# Editing a minibinder against a DUF952 protein

The target is a DUF952 domain-containing protein from Eubacterium.

Target sequence: MFIIHSLKESDWNECKDKKYYGDFSINKFGFIHCSEISTYQWVAPNFKNETEKMVLLVIDTDKLENKVVWEDLRNCGVKYPHIYGLLNISAVVDVVLHLWSDDKEWIVNEELLKYNNES

Starting binder sequence: QTPVQQNQEEKTAKHAARLEELKREIAEIGTPEQKEAYIKAVQLALVKVSPQIIYLLEYDKNPDQAMLAALEGMAEELEALLAEAKAK

Computed backbone of the complex, before any changes:
């Protein structure tokens, strides 16, 4: 199945040719925060007015070296996928631009629709 | 104040206002349908607060510590309201 992780395009360009990503997240949280396309709607509004381009990594969970756990750590009624360890870059199967409307609202990039686990 | 900072402040103020409404509304639960609706409303508030905390911790290079503390406090109060409502 496919999960997504957002980051600045500049940060992706720094790590895309390496073996692993996520040292900061592991040191700070013990895992990497991810979402599904349907749950990213709760994450996206926090990036409003960001001046740097954002990208979404499409991650194939079947290619991950480390465990993924769907958790609701804040009791919000939504489970998010968390990667408990570094993300092996080989599990990233696509990189999709985070799109904005003219009103600076999140738009689902149509390139993500082929990765919908429920379609 | 940057547009990014303004966005974060506006969201924080909305969360605080919603929390105060939910604190008043818990006393109005009288039916199982009202209990279920209230629980969902608290969960909706939490699902909006939590990603902002994560954004400040992960993506903001110099996060406002007072804002972060306020958001963490709001999340704790919302979780307490959730537990209280579930016990009714």
């Amino acid at each position: 199945m496919f999960i997504i992780h957002s980051l600045k395009e500049s940060d992706w360009n720094e790590c895309k040719d390496k073996k692993y990503y996520g040292d900061f997240s592991i040191n700070k949280f013990g895992f990497i925060h991810c979402s599904e396309i349907s749950t990213y709607q709760w994450v996206a509004p926090n990036f409003k007015n960001e001046t740097e381009k954002m990208v979404l990594l499409v991650i194939d969970t079947d290619k991950l070296e480390n465990k993924v756990v769907w958790e609701d750590l804040r009791n919000c009624g939504v489970k998010y996928p968390h990667i408990y360890g570094l993300l092996n870059i080989s599990a990233v199967v696509d990189v999709v631009l985070h799109l904005w409307s003219d009103d600076k609202e999140w738009i689902v990039n149509e390139e993500l629709l082929k990765y919908n686990n429920e379609s | 104040q940057t547009p990014v900072q303004q966005n974060q402040e506006e969201k924080t103020a909305k969360h605080a206002a919603r929390l105060e409404e939910l604190k008043r509304e818990i006393a109005e639960i009288g039916t199982p349908e009202q209990k279920e609706a209230y629980i969902k409303a608290v969960q909706l508030a939490l699902v909006k607060v939590s990603p902002q905390i994560i954004y400040l911790l992960e993506y903001d290079k110099n996060p406002d510590q007072a804002m972060l503390a306020a958001l963490e406090g709001m999340a704790e109060e919302l979780e307490a309201l959730l537990a209280e409502a579930k016990a009714k």

All structures and binding effects described here are computed, not measured.

Round 1. Adding V4Y and Y55T to the binder is predicted to tighten binding. On helix 1, V4 touches target N49 and E50, whereas Y4 meets E50 and F47, plausibly a good partner for its ring. On helix 2, T55 stays against target N46 and F47 but gives up a hydrogen bond to E50. Neither edit can take sole credit, and both enter the template, the best design so far.

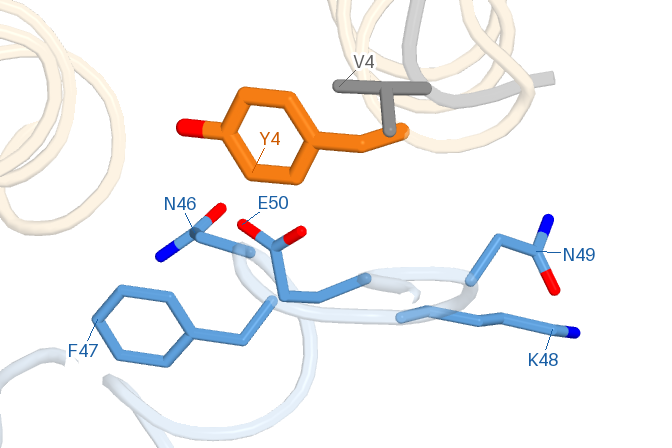
V4Y beside target N46 through E50, with the old side chain gray, the new one orange and target residues blue. Throughout, dashed lines are the polar contacts of just the one model drawn; the text follows the consensus of the predictions, so the two can differ.

Round 2. For L44M, T55M and E58R, the prediction is much weaker binding than the template's. No reliable complex emerges, so only the old helix 2 contacts offer clues. Binder L44 rests on target W42, T55 meets target N46 and F47, and E58 hydrogen-bonds to target S25 and H33. Replacing that acceptor with a positive donor may break those bonds. The template stays.

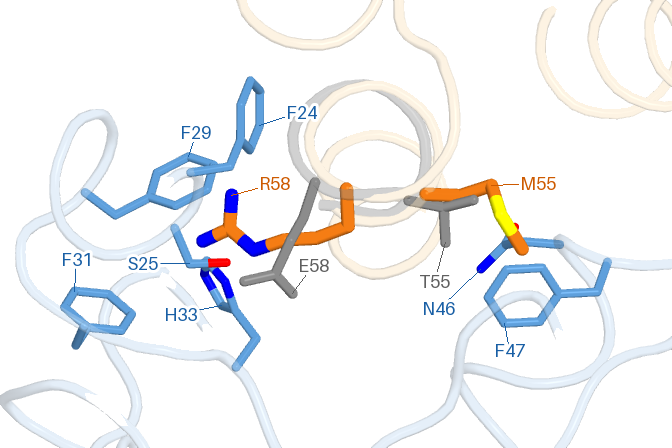
E58R and T55M overlaid on the template's pose, near target S25, H33, N46 and F47.

Round 3. When introduced together, V47Y, E72M and E79Y are expected to impair binding severely, and they are dropped. The variant cannot be placed with confidence. In the template, helix 3 residues E72 and E79 form salt bridges with target R74, which neutral replacements cannot do. Tyrosine might also crowd the spot where helix 2's V47 meets target W42, C76 and V78.

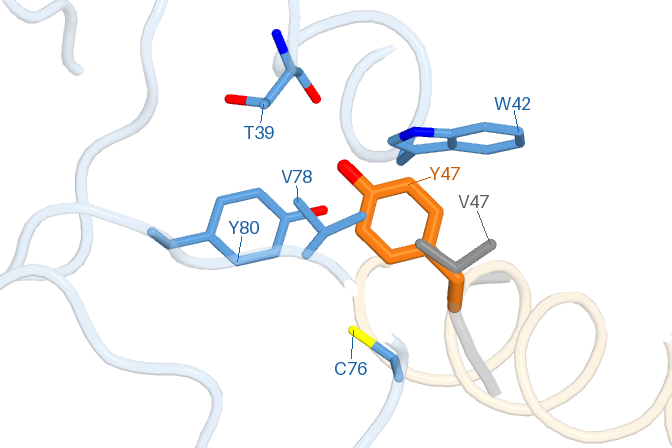
V47Y overlaid on the template's pose, near target W42, C76 and V78.

Round 4. In this binder, T55H and E79G sharply reduce predicted binding, leaving no dependable structure. Glycine removes the side chain that engages target R74 and N75 and may loosen helix 3. How histidine suits threonine's place beside target N46 and F47 is unresolved. Neither is kept.

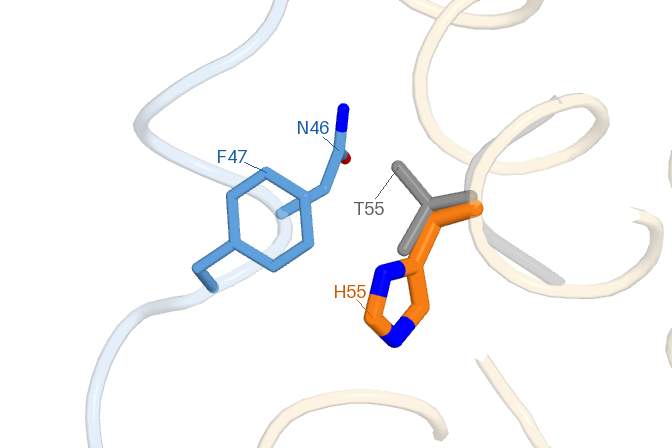
T55H overlaid on the template's pose, beside target N46 and F47.

Round 5. The L46A, K48I and I54R variant is predicted to bind far less strongly and is set aside. Its placement is uncertain. In the template, these helix 2 residues cover target R74 and C76 (L46), W42 (K48) and H33 (I54). Alanine may leave a gap, while arginine may bury a charge.

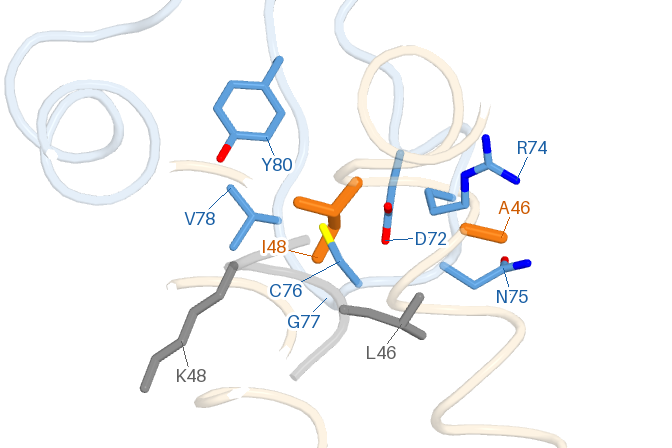
L46A and K48I overlaid on the template's pose, with target R74, C76 and V78.

Round 6. Together, L44P, L46I and T55V are expected to strongly disfavor complex formation, so the template stands. Proline loses leucine's contact with target W42 and, lacking a backbone NH, may distort helix 2. Binder I46 retains target C76 but not R74, while V55 touches target N46 and F47 as threonine does.

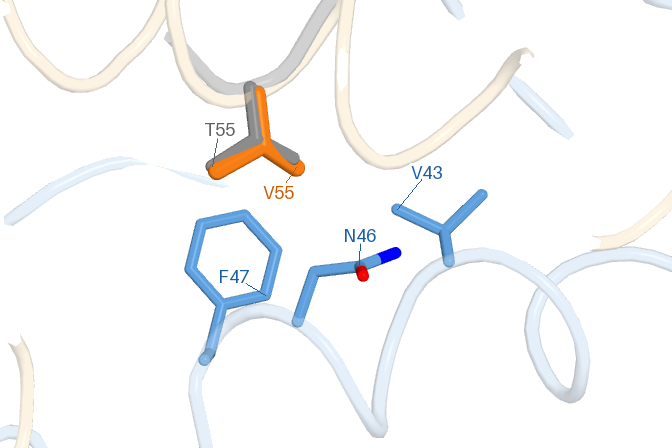
T55V beside target V43, N46 and F47.

Round 7. Adding P3D and Q43N makes modelled binding much weaker, with no trustworthy complex, and both are discarded. Binder P3 on helix 1 only grazes target N49, and Q43 on helix 2 lies against target C76. These modest contacts do not explain so large a loss.

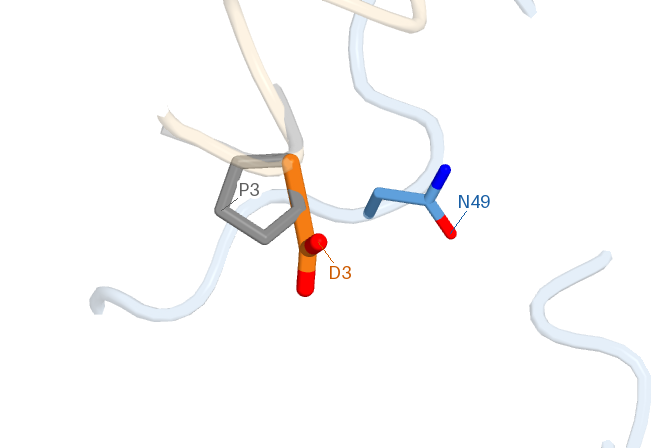
P3D overlaid on the template's pose, beside target N49.

Round 8. For Q43S, T55I and E79D, the computed verdict is greatly weakened binding, and the template is unchanged. The bound arrangement is unclear. Shorter side chains may fall short of target C76 from position 43, and of target R74 and N75 from position 79, even with the negative charge retained. Isoleucine also removes a hydroxyl near target N46.

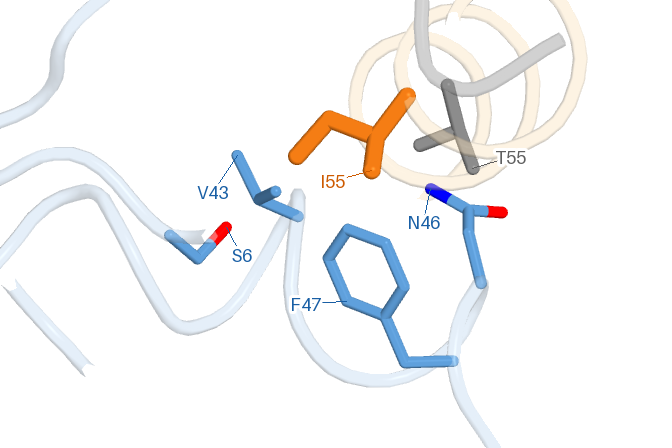
T55I overlaid on the template's pose, near target V43, N46 and F47.

Round 9. When introduced into helix 2, L46K and P51L badly impair predicted binding and are rejected. No convincing fit appears. Lysine puts a positive charge where leucine meets target C76 and the positive R74, possibly causing repulsion. The new leucine may overfill proline's seat against target W42 and V43.

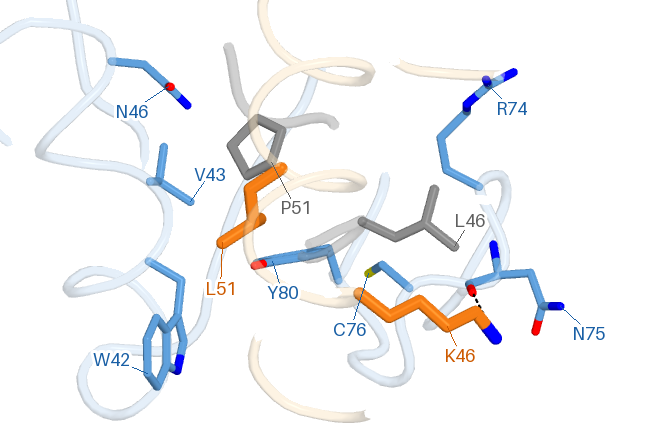
P51L and L46K with target W42, V43, R74 and C76.

Round 10. In this binder, Q8R, K11R and V47L boost predicted binding. On helix 1, R8 preserves the hydrogen bond to the backbone of target N46, while R11 stays against target P45 and now hydrogen-bonds to N46. Binder L47 meets the same target W42, C76 and V78 as valine, perhaps filling that nonpolar patch more fully. All three join the template, their separate contributions unknown.

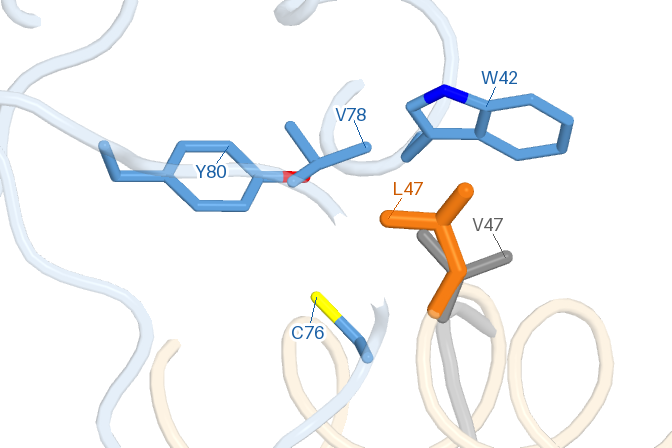
V47L against target W42, C76, V78 and Y80.

Round 11. The S50I and L82Q variant is expected to bind much less strongly and is not kept. Its position on the target is unreliable. Branched isoleucine may crowd target R74, which the small S50 touches from helix 2. Glutamine makes helix 3's contact with target N75 more polar, to unknown effect.

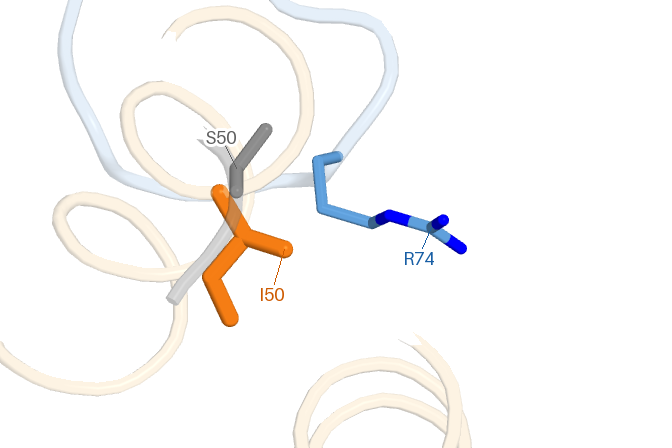
S50I overlaid on the template's pose, beside target R74.

Round 12. Y59W with E72W is predicted to disfavor complex formation, so the template holds. On helix 2, W59 keeps most of tyrosine's contacts, including the hydrogen bond to target E50. W72, however, only brushes target R74, and the lost salt bridge is a plausible cost. Hydrogen bonds from binder R8 to target N46 and binder E58 to target H33 also vanish.

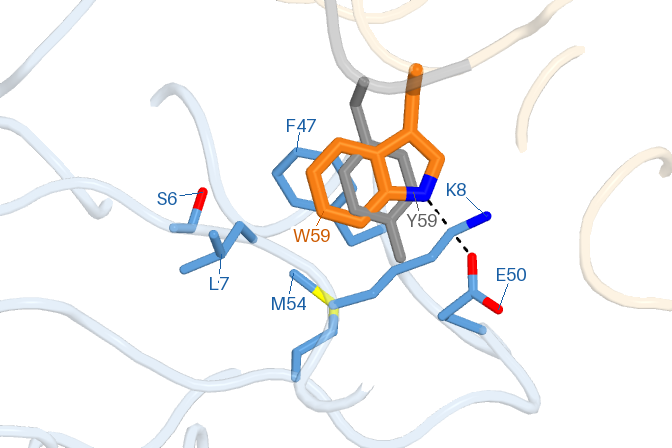
Y59W among target S6, L7, K8, F47, E50 and M54.

Round 13. Adding Y4V and Q43R is expected to make binding far weaker, and neither carries forward. Binder V4 keeps target N49 but loses F47 and E50, suggesting that the ring's reach matters. R43 still touches target C76, though with an added charge. Binder R8 and E58 again lose their bonds to target N46 and H33.

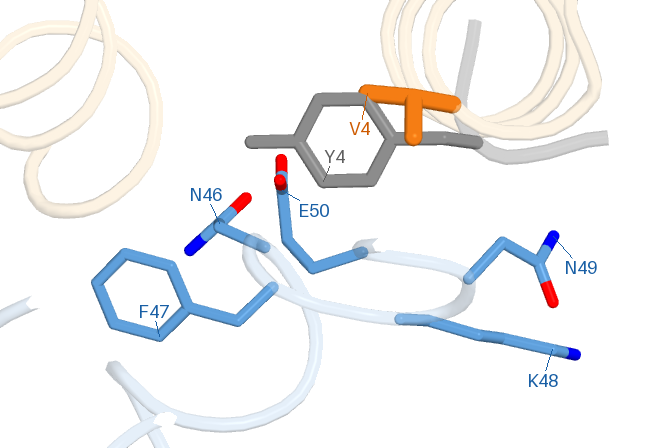
Y4V beside target F47, N49 and E50.

Round 14. For L46Y and I53M on helix 2, the prediction is greatly weakened binding, without a credible complex. Tyrosine may be too bulky for leucine's place against target C76. Binder I53 only skims target R74, so its contacts reveal little. The template remains.

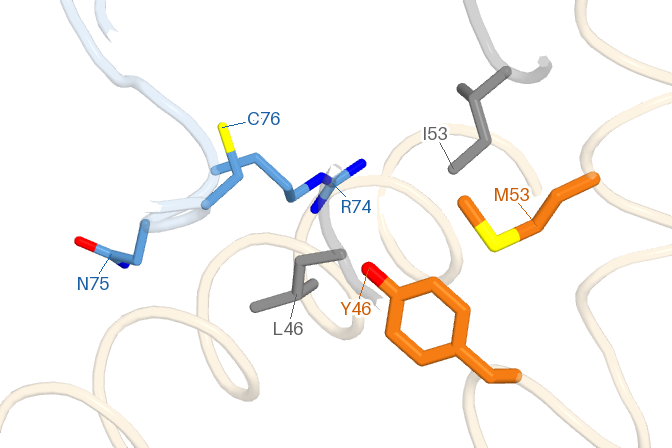
L46Y and I53M overlaid on the template's pose, near target R74, N75 and C76.

Round 15. When introduced together, K48R, I53Q and L82D severely impair computed binding and are dropped. No clear binding mode results. The original residues meet target W42, R74 (faintly) and N75, respectively. Making two hydrophobic positions polar might destabilize the binder's helices, but the contacts alone do not settle the cause.

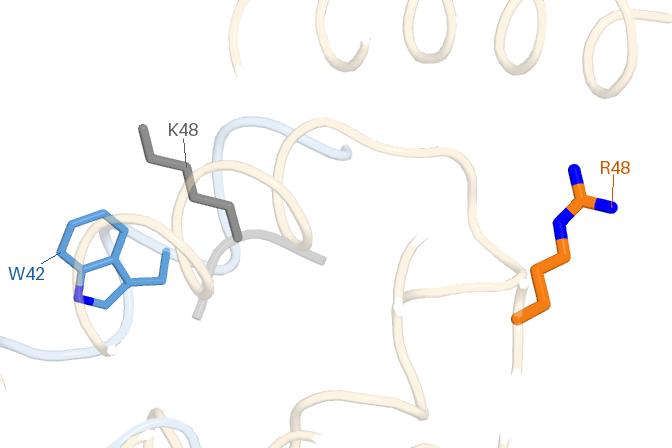
K48R overlaid on the template's pose, beside target W42.

Round 16. In this binder, R8M, Y59R and K61Y greatly reduce predicted binding, leaving the template in place. R59 forms a salt bridge with target E50, but gives up tyrosine's broad contact with target L7, K8, F47 and M54 and sits near K8's like charge. Binder M8 touches target N46 without the hydrogen bond, and loop residue Y61 loses lysine's contact with target F24.

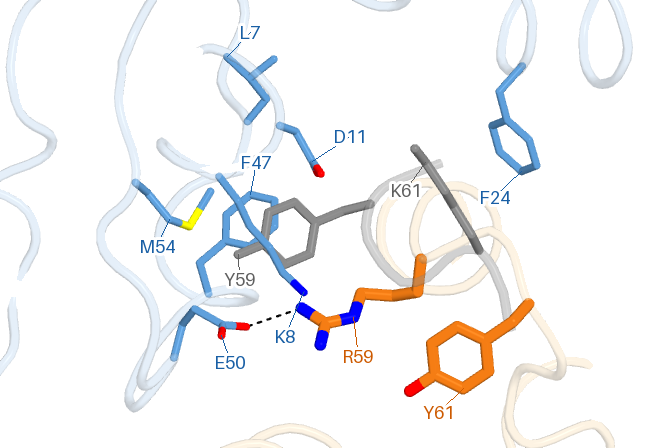
Y59R and K61Y with target K8, F24, F47 and E50.

Round 17. The Y4V and L47V variant is predicted to bind less strongly and is set aside. Both edits restore starting residues. Binder V47 still meets target W42, C76 and V78, while V4 loses target F47. Binder R8 trades its bond to target N46 for a salt bridge with E50, and binder E58 loses its bonds to target H33. The larger side chains may seat the binder better, though neither is tested alone.

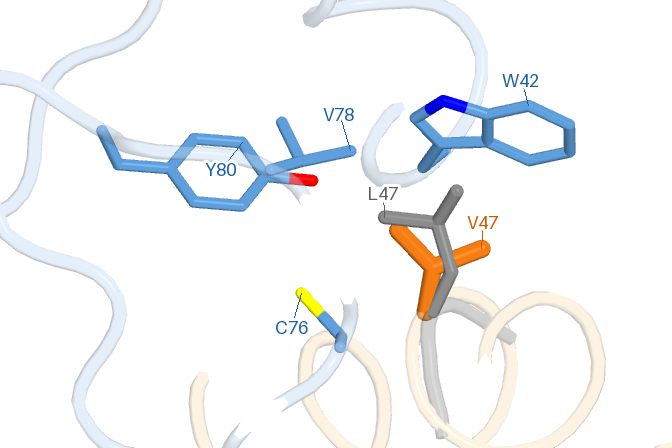
L47V against target W42, C76, V78 and Y80.

The best design is the round 10 template, carrying V4Y, Q8R, K11R, V47L and Y55T. It is predicted to bind far better than the start, with a confidently modelled interface.

Final binder sequence: QTPYQQNREERTAKHAARLEELKREIAEIGTPEQKEAYIKAVQLALLKVSPQIITLLEYDKNPDQAMLAALEGMAEELEALLAEAKAK

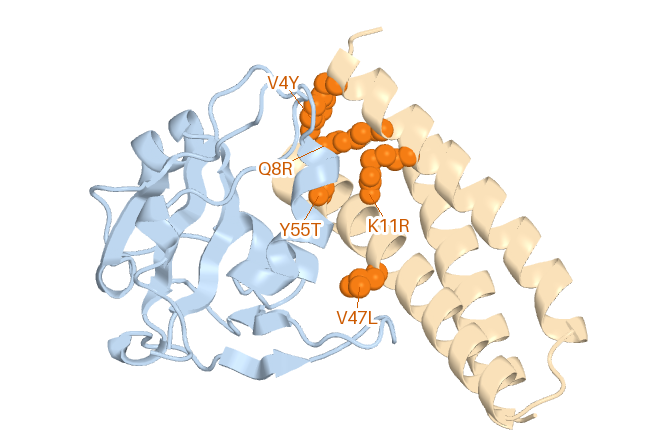
The final complex, with the target pale blue, the binder pale orange and side chains changed from the start as orange spheres.

For this target, the predictions favor aromatic residues at binder positions 4 and 59 around target F47, with threonine at 55. They favor leucine at 44, 46 and 47 and a compact proline at 51, covering the patch formed by target W42, V43, C76 and V78. Polar partners complete the interface: binder R8 and R11 donate hydrogen bonds to target N46, binder E58 bonds to target S25 and H33, and binder E72 and E79 pair with target R74.

The predictions disfavor variants that remove those glutamates, add positive charge at 43, 46, 54 or 59, enlarge 50 or 51, or put proline at 44 or glycine at 79. Because every round combines edits, each of these preferences is an inference.